The target is a DUF4065 domain-containing protein from an unclassified Cenarchaeum. Its site is a largely helical surface where hydrophobic side chains lie among acidic and basic ones.

Target sequence: MDTFDGILLLLYCKGDAHIGRIALQKLVYVAGHKIPTLEIPQYKLQYYGPFSEKLGRILERLVSTSFVTENMTPGGHYESYDYSLNDDGVDISNDLKRKPEYMTIKSFMDVCQETCNFDVAALSYASKILYLMADRSYDDAVLDAKKSDWGLYRGDIKTGIKTLQRLNLVKH

The starting design is a 73-residue helical minibinder: DEERMETIIHALRDVIYAQADGGPLSPELIEDMIETFKRIAKNTKSAVIRRLANKVVPILKKLLKEAREALAQ

Modelled complex:
């Protein structure tokens, strides 16, 4: 499944949930680890965990071509956004639902909703743990993720780990 | 029908990735896509497919202008 298709189906399955730009970055990264046939672009470790500039450009193009709506959420942190499909994005996604990955994406989104409700701090810790596991053990990845100097997000590592455990991506 | 929708989706992927990866589509390919979607919009009985085909045409026309400008440099 192409990254374009994956973004649209993830947004299709989010329902009424609020998913900002940072949360979507982490969500796509975690989805790529759970769903082997989902193509994701290259990620680099940034201040808030894994980030892909290419994913950002794809999302900007989906907004500028008017298939995805980007709204700024007032009263939150600066540059908070909410992403949703417009009617044209929904019509394309209704066709994409015929792909075999759709039911796996829906199940993945249900787990994320039930465990962390797409919380950006929880997803940032989950994605960082997965990123660090590329070259170290799970236990060492968790220890290193706990050392992150993110300030506002420190309390959500337990929630991020719960999401990974429910996805069967890490040990219980 | 499914084939016409898949043609629309394929064109959107090409547009999105060409701009996201910084690699331009050839003007000849973009012109061919524009003509294809104009024909789809004219001939389809699906309101959804007609609306989407008509939306993609101006997107491709903008991309065609950008591709021609890049070659002139």
């Amino acid at each position: 499944m192409d990254t374009f298709d994956g973004i649209l189906l993830l947004l299709y399955c989010k329902g009424d949930a609020h998913i900002g730009r940072i949360a979507l970055q982490k969500l796509v990264y975690v989805a790529g680890h759970k769903i082997p046939t989902l193509e994701i672009p290259q990620y680099k470790l940034q201040y808030y965990g894994p980030f892909s500039e290419k994913l950002g450009r794809i999302l900007e193009r989906l907004v500028s071509t008017s298939f995805v709506t980007e709204n700024m959420t007032p009263g939150g942190h600066y540059e908070s956004y909410d992403y949703s499909l417009n009617d044209d994005g929904v019509d394309i996604s209704n066709d994409l639902k015929r792909k075999p990955e759709y039911m796996t994406i829906k199940s993945f989104m249900d787990v994320c909703q039930e465990t962390c409700n797409f919380d950006v701090a929880a997803l940032s810790y989950a994605s960082k743990i997965l990123y660090l596991m590329a070259d170290r053990s799970y236990d060492d990845a968790v220890l290193d993720a706990k050392k992150s100097d993110w300030g506002l997000y420190r309390g959500d590592i337990k929630t991020g780990i719960k999401t990974l455990q429910r996805l069967n991506l890490v040990k219980h | 029908d499914e084939e016409r929708m898949e043609t629309i989706i394929h064109a959107l992927r090409d547009v999105i990735y060409a701009q996201a990866d910084g690699g331009p589509l050839s003007p000849e390919l973009i012109e061919d896509m524009i003509e294809t979607f104009k024909r789809i919009a004219k001939n389809t009985k699906s309101a959804v497919i007609r609306r989407l085909a008509n939306k993609v045409v101006p997107i491709l026309k903008k991309l065609l202008k950008e591709a021609r400008e890049a070659l002139a440099q």

All structures and changes in binding described here come from computation, not experiment. Each variant is made from and compared with the baseline, the best design so far. Mutations always refer to the binder.

What does I9F do in helix 1? It is predicted to diminish binding sharply. The binder's Ile9 rests against target Ile92, Asp95 and Leu96, whereas the variant cannot be placed reliably. A rigid aromatic ring may be too bulky for this spot.

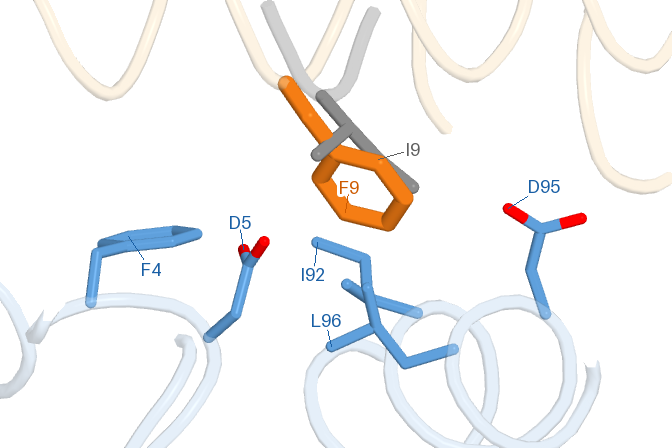
I9F, with the old side chain gray, the new one orange, and target residues including Ile92, Asp95 and Leu96 blue. Only one of the repeated predictions is pictured each time, with dashes for its possible hydrogen bonds; the discussion ignores those that don't recur across predictions.

How do E2Y and M5F fare together near the start of helix 1? The modelled interface deteriorates. Tyr2 still touches target Arg98 but lacks Glu2's salt bridge to it. Phe5 meets target Asp95 as Met5 did, and binder Leu52 gains contact with target Ile92. The lost charge pair is a plausible cause, though the two mutations are not separated.

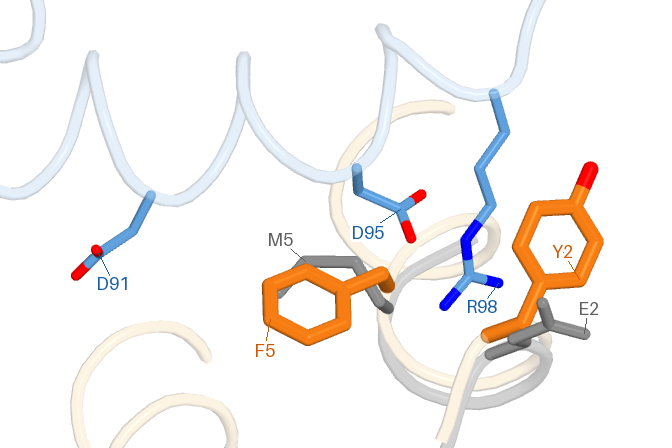
E2Y and M5F beside target Asp91, Asp95 and Arg98.

What follows from R13W, midway along helix 1? A large predicted loss. The binder's Arg13 lies against target Asp2 and Phe4 and forms a salt bridge with Asp5, despite the nearby positive charge of target Lys99. Tryptophan cannot supply that bridge, which may be why no dependable binding arrangement emerges.

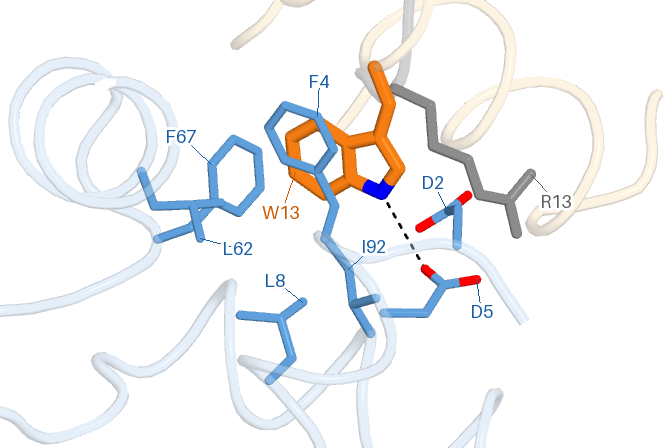
R13W with target residues including Asp2, Phe4 and Asp5.

What if helix 1 takes I9N and I16L? Predicted affinity falls steeply, and the binder's placement becomes uncertain. In the baseline, Ile9 meets target Ile92 and Leu96, while Ile16 sits against target Phe4, Ile58 and Arg61. Asparagine brings polarity to the first patch and leucine changes the shape at the second, so either could be responsible.

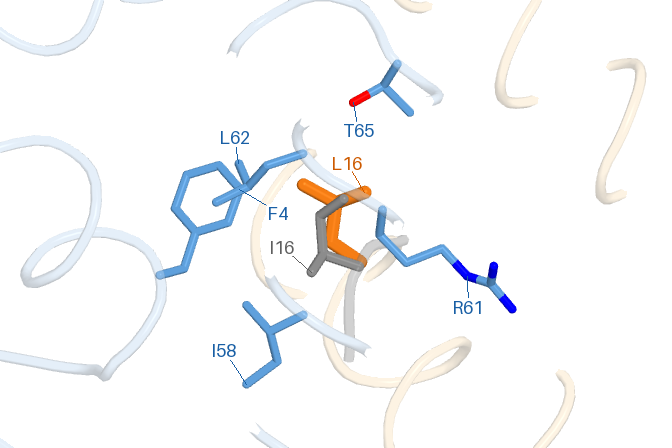
I16L among target Phe4, Ile58, Arg61, Leu62 and Thr65.

How does Y17K in helix 1 combine with V48Y in helix 3? The pair is predicted to be damaging, and the binder docks differently. Tyr17 hydrogen-bonds to target Asp2 and the Phe4 backbone, while Lys17 finds no lasting partner. Val48 touches target Asp91, but Tyr48 lies against Phe4, Leu62 and Phe67, with hydrogen bonds to Thr65 and, through its backbone, Asp5. New contacts in a shifted arrangement need not make a better interface.

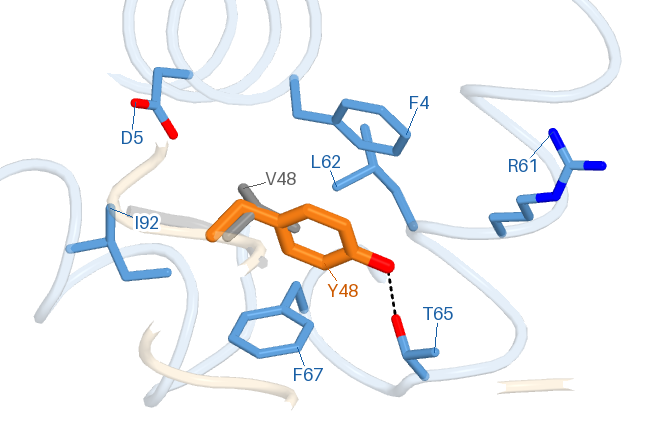
V48Y near target Phe4, Leu62, Thr65 and Phe67, with the old binder laid onto the new pose.

What happens when E2Y and R13W are paired? The modelled interface deteriorates severely, leaving no trustworthy placement. The aromatic replacements remove the charges that pair with target Arg98 and Asp5. R13W alone already gives a large predicted loss, so the share due to E2Y is unclear.

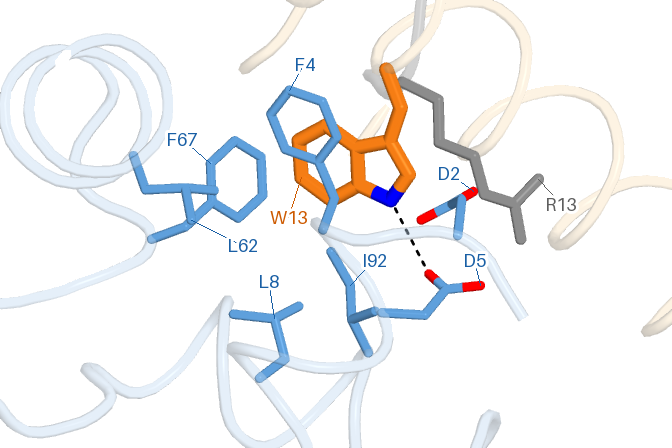
R13W in the double variant, near target Asp2, Phe4 and Asp5.

And a small polar side chain at position 13, with R13N? Predicted affinity falls. The binder settles in another orientation, where Asn13 keeps none of arginine's contacts with target Asp2, Phe4 and Asp5. Since small and large replacements both do worse, arginine's charge and reach probably matter.

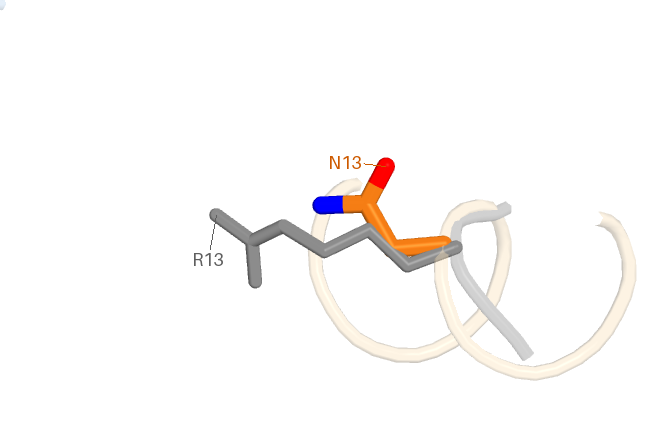
R13N, with the old binder superimposed on the new pose.

What does K55Q do in helix 3? It is predicted to be highly damaging. The binder's Lys55 lies along target Ser66, Phe67 and Asp88, hydrogen-bonding to the Ser66 backbone and forming a salt bridge with Asp88. With glutamine, the complex cannot be modelled with confidence. Glutamine can donate hydrogen bonds but is neutral, which points to the charge as important.

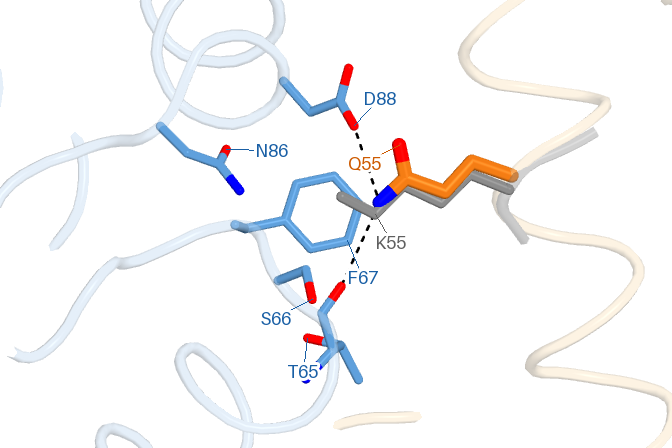
K55Q beside target Ser66, Phe67 and Asp88.

How does Y17N fare in helix 1? It is predicted to boost binding and becomes the baseline. Asn17 keeps the hydrogen bond to target Asp2 while giving up tyrosine's contacts with Phe4 and Ile58. A like-charge approach between binder Glu6 and target Asp95 also disappears. The ring seems dispensable when a compact side chain can make the Asp2 bond.

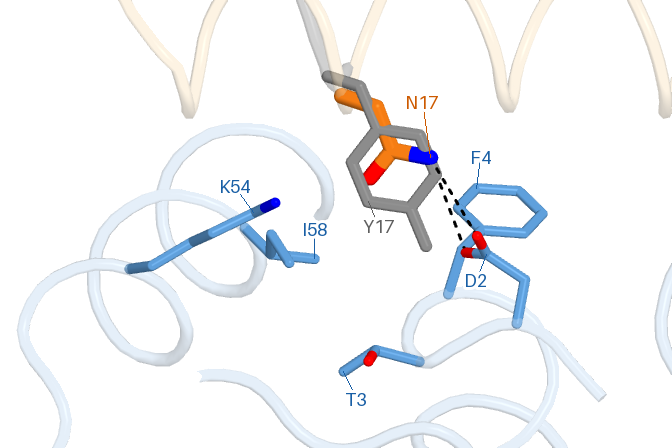
Y17N near target Asp2, Phe4 and Ile58.

What comes of adding M5K and L12M to helix 1? Predicted affinity drops sharply, with no reliable docking. In the baseline, Met5 touches target Asp95 and Leu12 nestles against target Phe4 and Phe67. Lysine might seem suited to the aspartate, and flexible methionine may fit the rings less well, but neither effect is isolated.

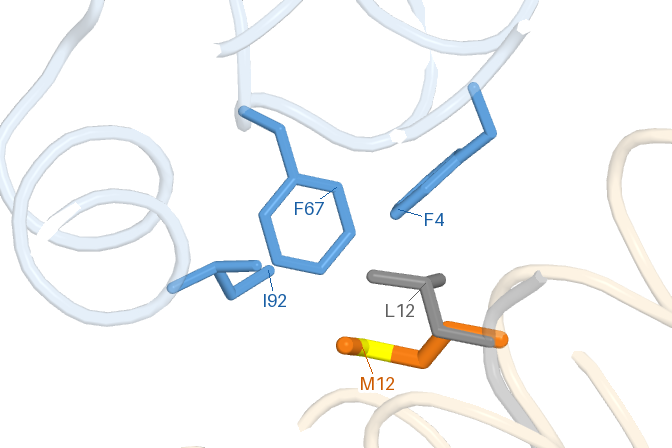
L12M with target Phe4, Phe67 and Ile92.

What about I9W with A20D, also in helix 1? The result is a large predicted loss. Trp9 retains target Ile92 but trades Asp95 and Leu96 for Phe4, Leu8, Phe67 and a hydrogen bond to Asp5. Asp20 forms salt bridges with target Arg57 and Arg61, replacing Ala20's backbone hydrogen bond to Arg57 and its contact with Ile58. Meanwhile, binder Leu12, Ile16 and Asn17 lose target Phe4, Ile58 and Asp2, respectively. The new interactions apparently come at the expense of the existing fit.

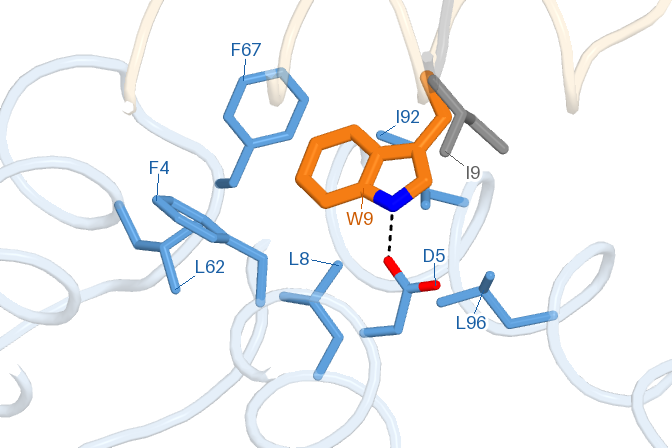
I9W among target residues including Phe4, Asp5, Leu8, Phe67 and Ile92.

How does helix 1 respond to I16H and Q19E? Together they are predicted to diminish binding. His16 gains a hydrogen bond to target Thr65 but loses isoleucine's contact with Ile58, and Glu19 adds a salt bridge to target Arg61, which Gln19 already touches. Binder Ala20 also shifts its packing from target Arg57 to Lys54. Placing polar histidine in a hydrophobic patch may cost more than the new bonds repay, though the mutations are not separated.

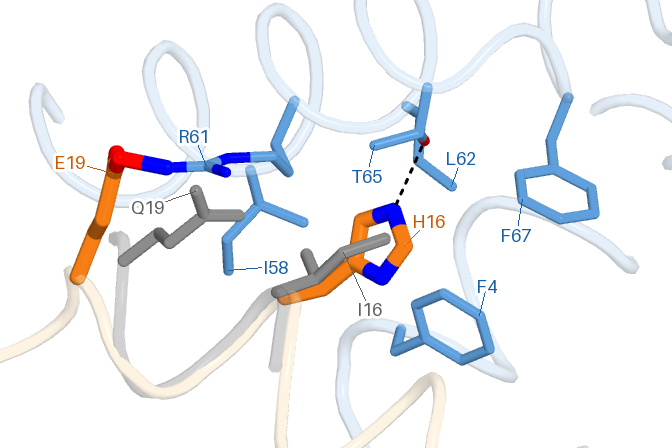
I16H and Q19E near target Phe4, Ile58, Arg61 and Thr65.

What is the effect of L12S? The modelled interface deteriorates greatly. Leu12 fits against target Phe4 and Phe67, which Ser12 only grazes. Binder Lys55 gains a hydrogen bond to the target Thr65 backbone, but this apparently cannot offset the lost hydrophobic contact.

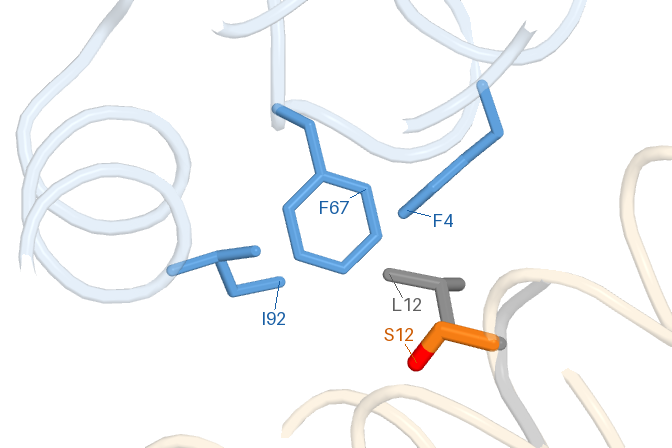
L12S beside target Phe4, Phe67 and Ile92.

What does F37L do in helix 2? It brings a large predicted gain and joins Y17N in the baseline. Neither side chain makes sustained contact with the target, although binder Ile16 now reaches target Thr65. The binder's helices may settle together differently, but the contacts alone do not explain a change this large.

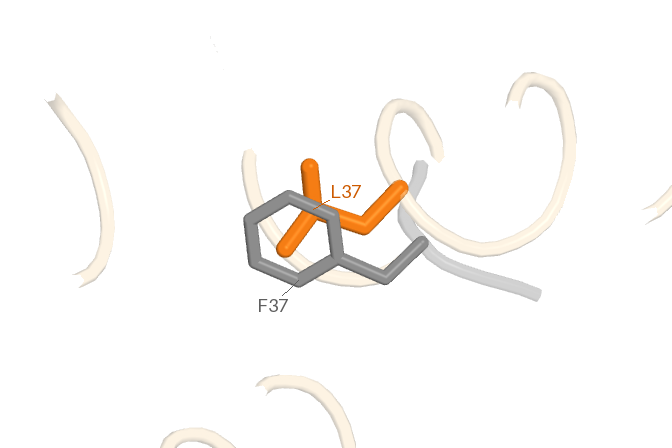
F37L, with no target residue close enough to draw.

How does I16L fare on its own? Predicted affinity falls steeply. Leu16 keeps target Phe4 and Arg61 and picks up Leu62, but loses Ile58 and Thr65. Leucine and isoleucine match in size and differ in where they branch, so this patch appears to select for shape as well as hydrophobicity.

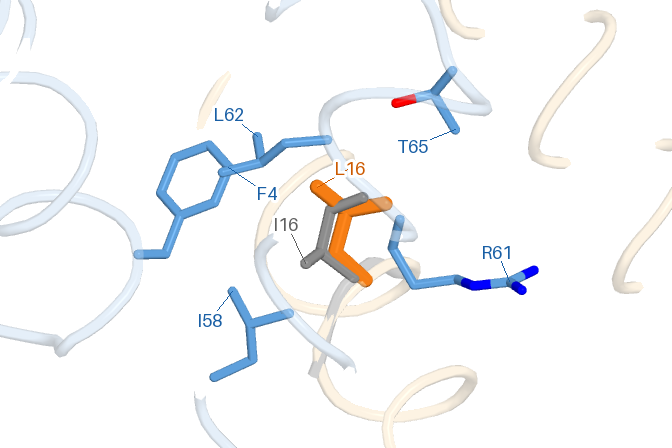
I16L with target Phe4, Ile58, Arg61, Leu62 and Thr65.

What happens with N17T? It is predicted to be damaging. Asn17 hydrogen-bonds to target Asp2, whereas Thr17 merely brushes Asp2 and Phe4. Threonine's hydroxyl sits closer to the backbone and may not reach the partner that both asparagine and tyrosine engage.

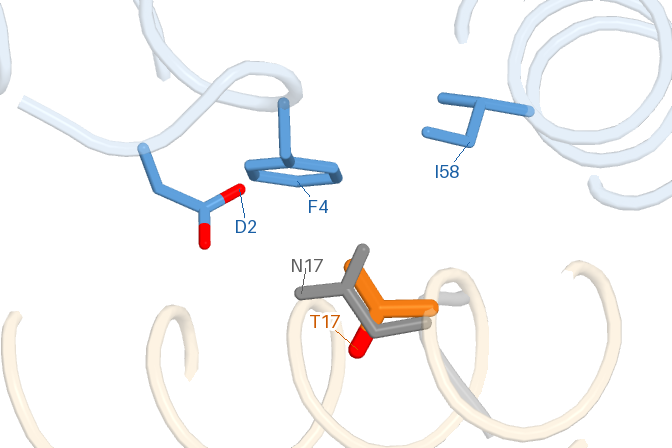
N17T near target Asp2, Phe4 and Ile58.

What if position 13 becomes aliphatic, with R13L? A large predicted loss follows. The binder shifts, and Leu13 has no stable contact to replace arginine's salt bridge with target Asp5. Aromatic, polar and aliphatic replacements all fall short, consistent with a need for a long, positive side chain.

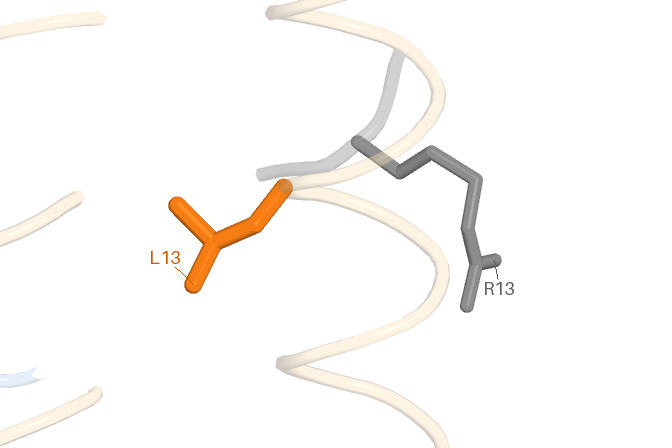
R13L, with the old binder overlaid on the new pose.

How do D14S in helix 1 and L63A in helix 3 fare together? They are predicted to be advantageous, and both are kept. Neither position steadily touches the target before or after, while binder Ile16 exchanges target Thr65 for Leu62. The contacts offer no clear explanation, and neither mutation can be credited alone.

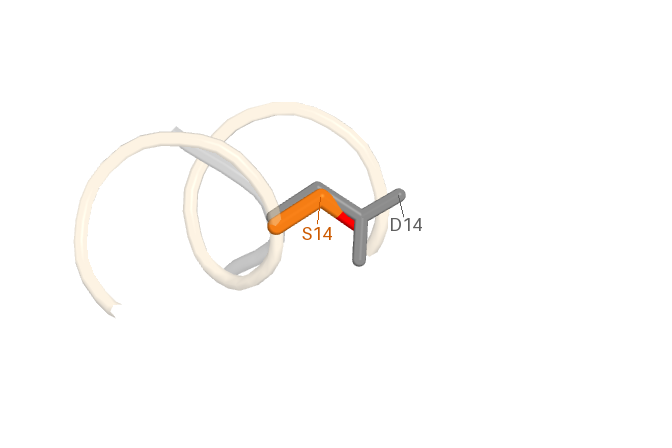
D14S, with no target residue near enough to show.

The best design overall carries D14S, Y17N, F37L and L63A, and is predicted to bind far better than the start: DEERMETIIHALRSVINAQADGGPLSPELIEDMIETLKRIAKNTKSAVIRRLANKVVPILKKALKEAREALAQ

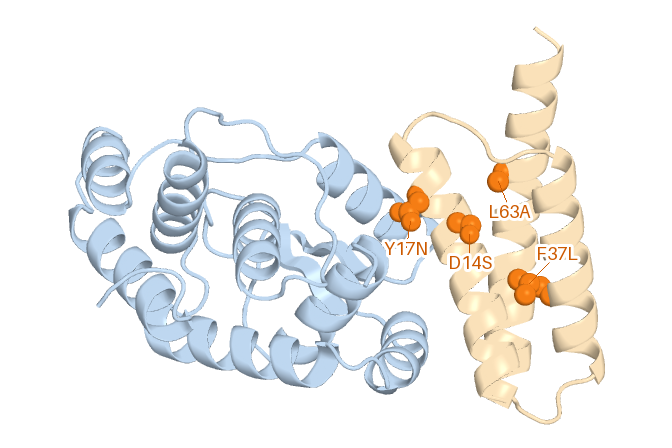
The final complex, with the target pale blue, the binder pale orange and side chains that differ from the start as orange spheres.

For this target, the predictions favor a closely fitted aliphatic stripe on binder helix 1: Ile9 against target Ile92 and Leu96, Leu12 against Phe4 and Phe67, and Ile16 against Phe4, Ile58 and Leu62. They also favor long, positive side chains, with binder Arg13 pairing with target Asp5 and binder Lys55 with target Asp88, plus a compact hydrogen-bond donor, Asn17, for target Asp2. Further salt bridges, whose individual worth is untested, join binder Glu2 to target Arg98, Asp21 to Lys54, and Arg51 to Asp88 and Asp91.

The predictions disfavor aromatic bulk at binder position 9, a small polar residue at 12, altered branching at 16, and neutral replacements at 13 or 55. Extra polar bonds bring no predicted gain in variants that also lose existing packing, while smaller side chains away from the contact surface, notably Leu37, can improve the modelled interface.